Client: What surface does my minibinder cover? Its target is a predicted DNA-binding protein from Desulfobacula, possibly a single domain.

Target sequence: MDTATFIKVSRKALGLTQDQLSPLINKKRYNISFYESGKTTPPGDVVLKIIQLRFPELCLSDTHSKSEDNPKTGKKQTESPKMLVA

Starting binder: MSEEEIKKLLKEIEELLLVIIIAAKYIKKNRKNGKYGKKFKKVLKKFKAKFKKKKRILKALLKN

A model of the two together, with the target as the first chain:
């Protein structure tokens, strides 16, 4: 498996165009085109940024040891799912 | 367990494996001046752990 394929598959999995990916990894669109075609070998920071974008919970460097805060973000749950009365 | 859930799990496993392979390649590339080598080693460790967990779940689903 080569890196060019990884970048292309990852960008498409994120649903991004090359123009949209460009600012997220701080590379110009032509760089991304070259990476995806195999003309240029991406530097390690580009690969890391793409991994972080695609799998943010796994790759956030654990700088904060995020213990899955998502379950606690919904603070006020007074509006329960059975609230839909017809 | 639904057929859709198994297909989704297989896709997640394949995606994790792809990251593991890429991280291993970049660890080799950065061996001497491993500016990113430590970061790729952390990625590899985390993704291998998640990959093994998902494989275990898949094996359990396929057996029963």
């Amino acid at each position: 498996m080569d890196t060019a394929t990884f970048i292309k598959v990852s960008r498409k999995a994120l649903g991004l165009t090359q123009d949209q990916l460009s600012p997220l990894i701080n590379k110009k669109r032509y760089n991304i085109s070259f990476y995806e075609s195999g003309k240029t070998t991406p530097p390690g920071d580009v690969v890391l940024k793409i991994i972080q974008l695609r799998f943010p919970e796994l790759c956030l460097s654990d700088t904060h040891s995020k213990s899955e805060d998502n379950p606690k973000t919904g603070k006020k749950q007074t509006e329960s799912p059975k609230m839909l009365v017809a | 367990m639904s057929e859709e859930e198994i297909k989704k799990l297989l896709k997640e496993i394949e995606e994790l494996l792809l990251v593991i392979i890429i991280a291993a390649k970049y660890i080799k590339k950065n061996r001497k001046n491993g500016k990113y080598g430590k970061k790729f080693k952390k990625v590899l460790k985390k993704f291998k752990a998640k990959f093994k967990k998902k494989k275990r779940i898949l094996k359990a689903l396929l057996k029963n």

Consultant: Its two helices cover a largely hydrophobic patch, including the target's F6, V47, L48, I51, F55 and L58, bordered by charged R54 and E57. Every structure and binding outcome here is computed, not measured. Each step swaps binder residues in the parent, the best design so far.

Client: Characterise the effect of F40L/K46R/F47Y/K50I on binding.

Consultant: Predicted binding suffers badly. The parent's F40 rests on target G44, V47 and L48, and its F47 on target I51, F55, L58 and C59. The variant has no reliable placement, so I cannot trace the loss to one swap.

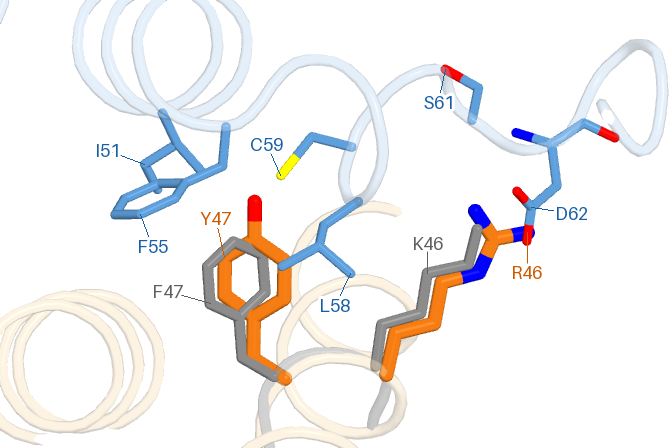
F47Y and K46R overlaid on the parent's pose near target I51, F55 and L58, with old side chains gray, new ones orange and target residues blue. In every panel, a dashed line is a polar contact in that particular model; the description keeps to bonds found in a majority of the models.

Client: My budget only covers variants that improve binding. Does I21Q qualify?

Consultant: It doesn't; predicted binding is flat. On the binder's first helix, I21 has no lasting contact and glutamine only grazes target M1, so little is at stake. The parent stays.

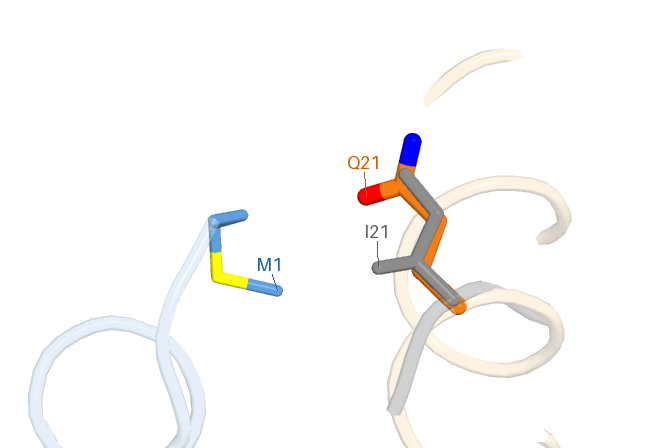
I21Q beside target M1.

Client: Does L18Y/K29R/F47K make a better or a worse binder?

Consultant: A worse one, by prediction. Binder Y18 adds target F6, R29 hydrogen-bonds to the backbone of target P42, and K47 forms a salt bridge with target E57. But position 47 loses target I51 and C59, and the new polar contacts may not repay that hydrophobic packing.

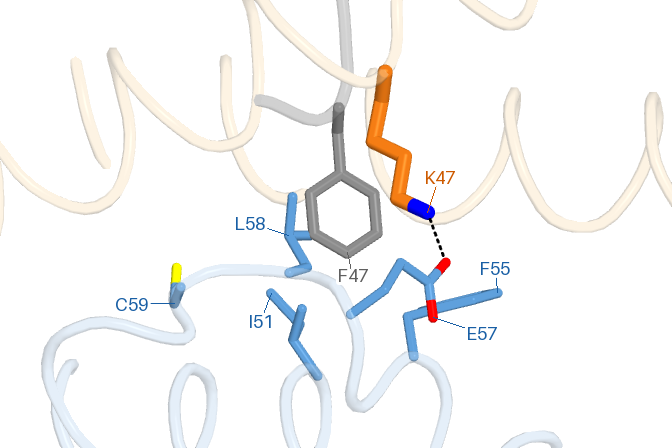
F47K with target I51, F55, E57 and L58.

Client: Does V43I weaken or strengthen the association?

Consultant: Neither, as modelled. Both side chains sit against target I51 from the second helix, and the extra carbon finds no new partner.

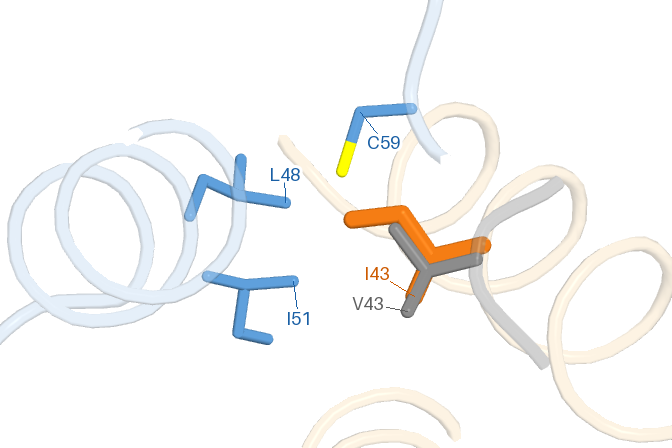
V43I near target L48, I51 and C59.

Client: What does K29V/Y36R/F47W do to binding?

Consultant: Predicted binding suffers. The binder's position 36 lets go of target G44, D45 and L48, V29 has no stable contact, and W47 keeps only target I51. The binder shifts, perhaps to accommodate tryptophan, and its E15 loses the salt bridge with target R54.

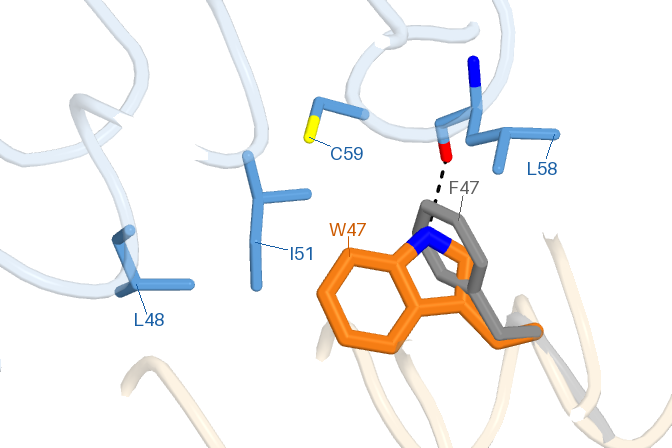
F47W near target L48, I51 and L58, with the old binder overlaid on the new pose.

Client: Does V19Y earn a place in my budget?

Consultant: No; expected binding is level. Tyrosine keeps valine's contacts with target F6, I51 and F55 and adds hydrogen bonds to target S10 and R54. Such bonds replace bonds to water, which may be why they bring no net gain.

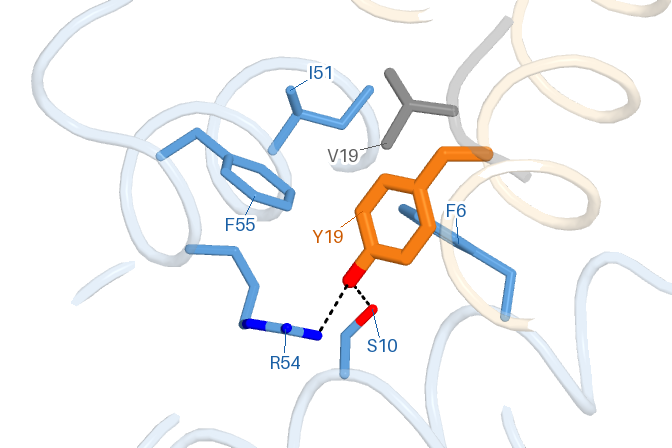
V19Y among target F6, S10, I51, R54 and F55.

Client: Is the binder better or worse with E15T/F40V/K46I/K50I?

Consultant: Much worse in the prediction, with no dependable pose. Threonine cannot reproduce the salt bridge from binder E15 to target R54, and valine has less reach than binder F40. Either could matter, as could replacing the two lysines.

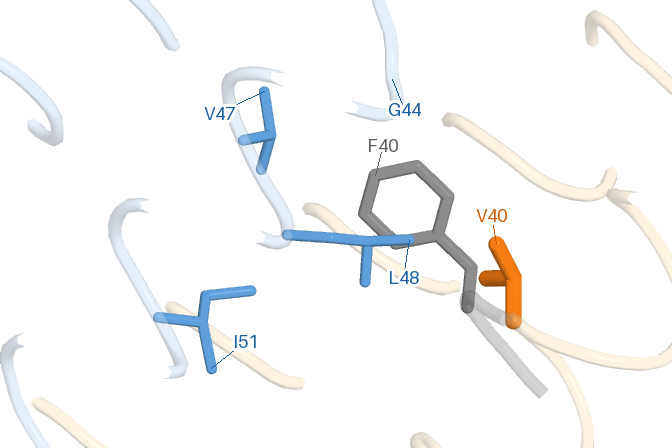
F40V with target G44, V47, L48 and I51.

Client: Would E15D/L18D/Y36L/F47M loosen or tighten the association?

Consultant: Tighten it, the prediction says, so this becomes the parent. Binder D15 keeps the salt bridge with target R54, D18 still touches target M1, and L36 retains only target G44. Flexible, nonpolar M47 lies on target F55 and L58, while binder K50 now pairs with target E57. Smaller side chains may seat the helices better, but no swap can take sole credit.

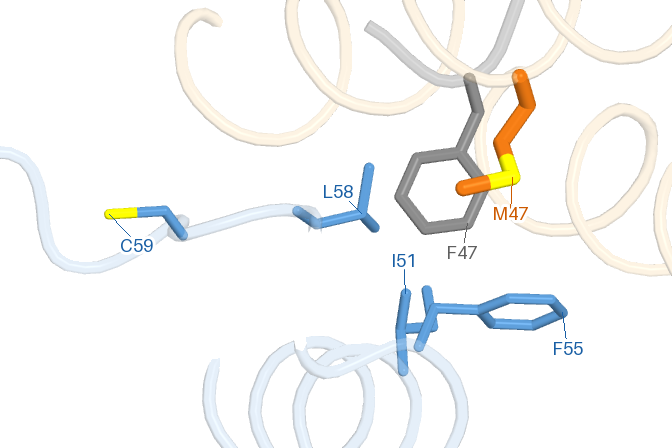
F47M with target I51, F55, L58 and C59.

Client: How does E4R affect binding?

Consultant: Predicted binding is unaltered. Neither side chain engages the target from this end of the first helix, so reversing the charge appears immaterial.

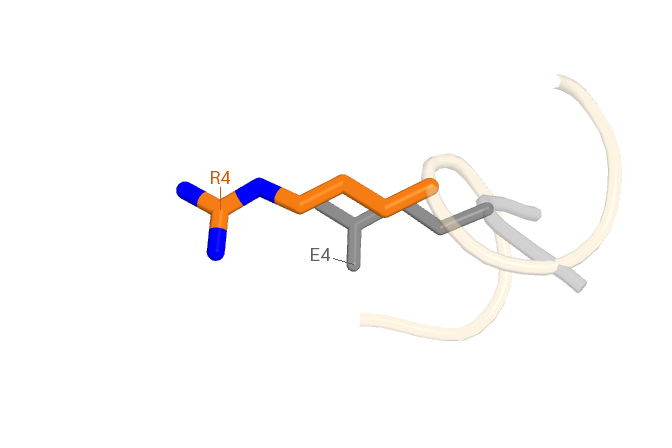
E4R, with no target residue near enough to draw.

Client: Is K39R/A49R/A60R an improvement worth funding?

Consultant: No; computed binding is flat. Binder R39 leans on target L48 as lysine does, and the binder's positions 49 and 60 stay out of the interface.

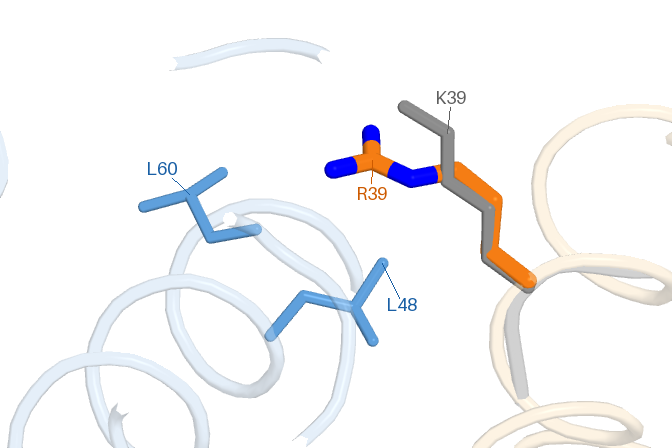
K39R beside target L48 and L60.

Client: Does K39R alone give a better or a worse binder?

Consultant: Neither; it is predicted to stay comparable. Both residues have a hydrocarbon stem to lay against target L48, which probably makes them interchangeable. The parent keeps lysine.

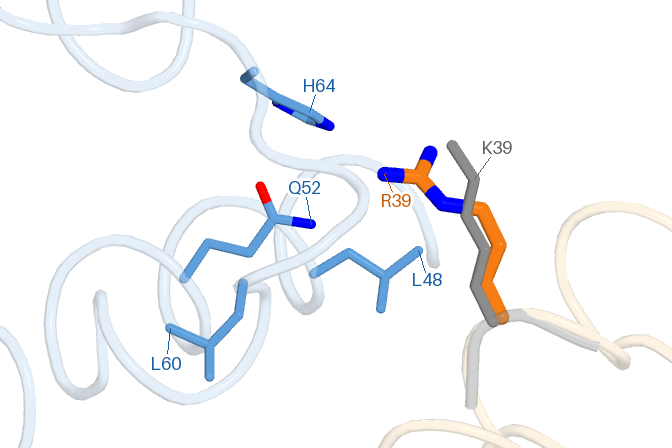
K39R near target L48, Q52, L60 and H64.

Client: Does V19G/V43T/K50L weaken or strengthen the association?

Consultant: It strengthens the modelled association and becomes the parent. Binder G19 only brushes target F6, I51 and F55, and position 43 trades target I51 and L60 for L48. Binder L50 rests against target E57 without lysine's salt bridge, while binder K46 gains one with target D62. Glycine usually destabilises a helix, and these contacts don't clearly explain the gain.

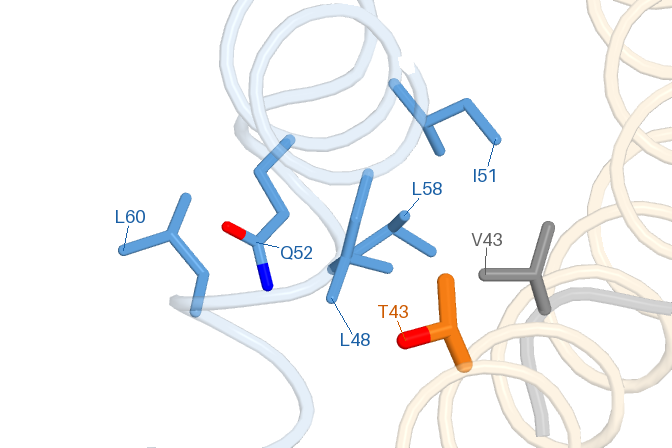
V43T among target L48, I51, L58 and L60.

Client: Characterise the effect of G19I/F40H/K46D.

Consultant: Predicted binding suffers severely. Binder I19 restores packing on target F6, I51 and F55, and H40 hydrogen-bonds to the backbone of target G44 but loses target V47. Binder D46 gives up the salt bridge with target D62. That loss, or polar histidine on a hydrophobic surface, could be responsible.

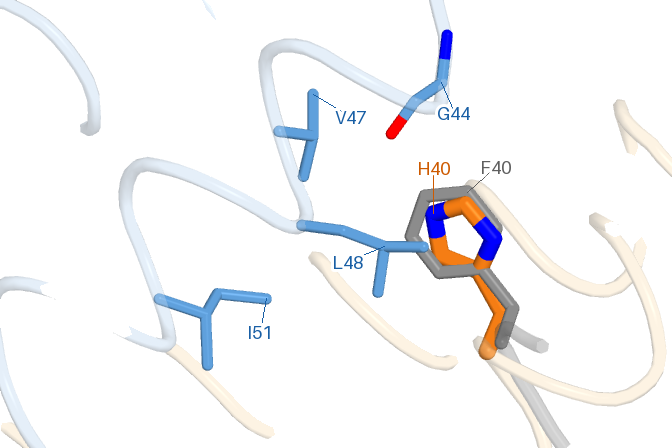
F40H with target G44, V47, L48 and I51.

Client: Does F40L qualify for my budget?

Consultant: It qualifies; predicted binding goes up, making it the parent. Leucine keeps target L48 while releasing G44 and V47, and binder E12 no longer sits near the like-charged target E57. A compact hydrophobic residue may simply fit better. The swap also appears in the first step's steep loss, so its companions or the different parent presumably matter there.

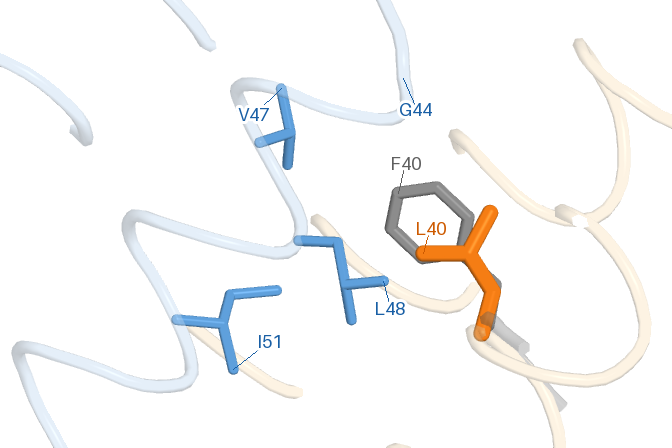
F40L with target G44, V47, L48 and I51.

Client: Does L16S/Y26H/K29R turn it into a better or a worse binder?

Consultant: A worse binder, as computed. Binder S16 scarcely reaches target F55, which leucine packs against. Binder H26 hydrogen-bonds to target T3 but loses tyrosine's contact with target G44 and its bond to the P42 backbone. Binder R29 settles on target T41, apparently without compensating.

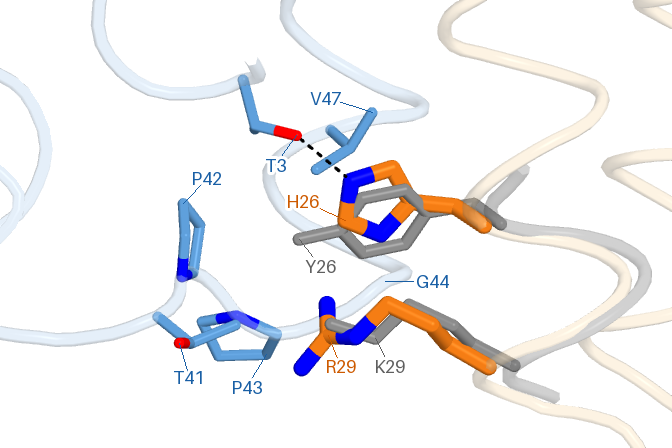
Y26H and K29R near target T3, T41, P42, G44 and V47.

Client: Is the association weaker or stronger with D15L/L16F/K42S?

Consultant: Far weaker, by prediction. Binder L15 spreads over target M1, F6, V9, R54 and F55 but forfeits the salt bridge. Binder F16 stays on target F55, and position 42 remains uninvolved. Leaving target R54 without its acidic partner is a plausible cost, though that swap isn't isolated.

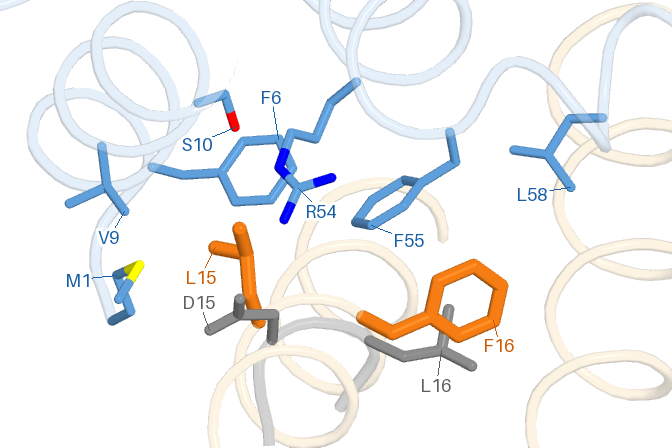
D15L and L16F near target F6, V9, R54 and F55.

Client: What is the effect of Y26V/L40M/M47Y?

Consultant: Predicted binding falls sharply, and no pose is trustworthy. Valine cannot supply the hydrogen bond from binder Y26 to target P42. Tyrosine also puts a rigid ring where binder M47 meets target I51, F55 and L58. The share of M40, replacing leucine beside target L48, is unclear.

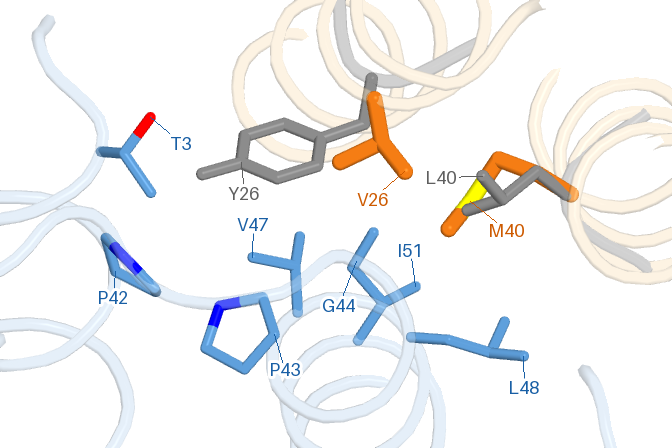
Y26V and L40M overlaid on the parent's pose near target T3, P42, V47 and L48.

Client: Should my budget stretch to L16F/K29L/K53T?

Consultant: No; expected binding goes down. Binder F16 meets target F55 as leucine does, position 29 loses a faint touch on target T41, and position 53 has no partner either way. These contacts leave the drop unexplained.

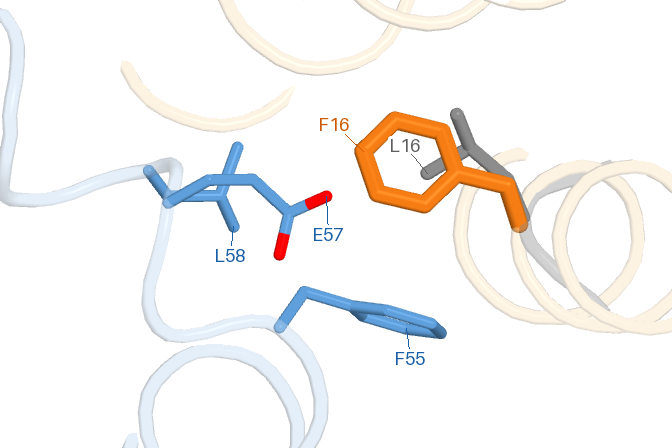
L16F near target F55, E57 and L58.

Client: Better or worse with G19L/I22Y/Y26Q/T43W?

Consultant: Predicted to be much worse, with no credible placement. Binder I22 normally sits on target T3 and F6, and T43 on target L48. Enlarging both, along with G19, may crowd the interface, while glutamine removes the ring of binder Y26.

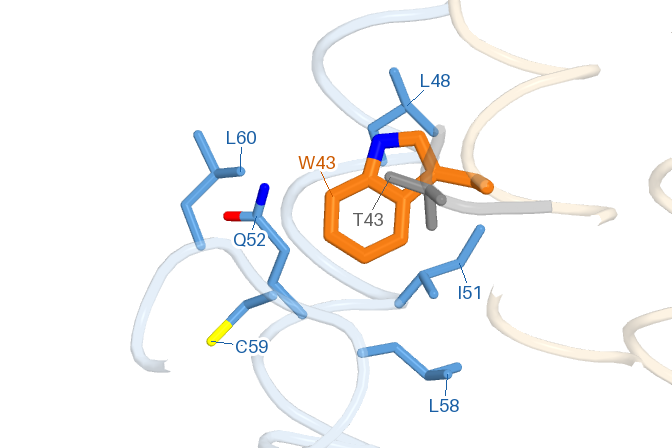
T43W among target L48, I51, Q52 and L58.

Client: Which design comes out best overall?

Consultant: The parent carrying E15D/L18D/V19G/Y36L/F40L/V43T/F47M/K50L. Its predicted binding is far better than the start's, and its interface is modelled with confidence.

Final binder: MSEEEIKKLLKEIEDLLDGIIIAAKYIKKNRKNGKLGKKLKKTLKKMKALFKKKKRILKALLKN

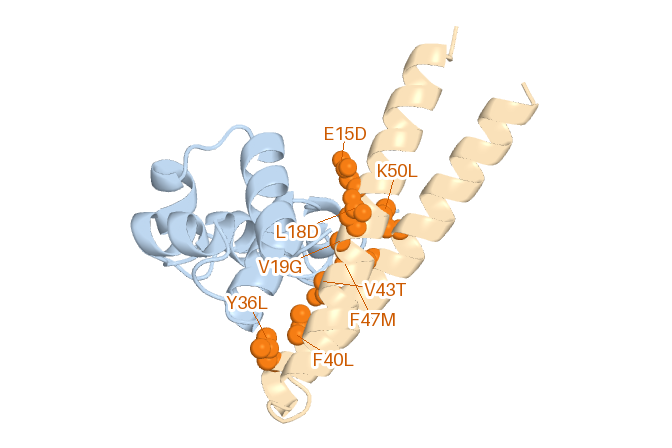
The whole final complex, with the target pale blue, the binder pale orange and side chains that differ from the start as orange spheres.

Client: So what does this target want from a binder?

Consultant: The predictions favour moderately sized hydrophobic side chains, with polar anchors around them. On the first helix, that means an acid at 15 for target R54, leucine at 16 for target F55, and isoleucine at 22 for target T3 and F6. Tyrosine at 26 both packs and bonds to the backbone of target P42.

On the second helix, they favour leucine at 40 against target L48, flanked by binder K39 and T43, and methionine at 47 across target I51, F55 and L58. Binder L36 covers target G44, K46 bonds to the backbone of target L58, and K54 pairs with target E57.

They discourage losing the acid at 15, replacing binder Y26, or putting tyrosine, tryptophan or lysine at 47, although all of that evidence comes from combined swaps. Only F40L improves predicted binding in isolation. Adding arginine away from the interface brings no predicted gain, and extra contacts alone are a poor guide.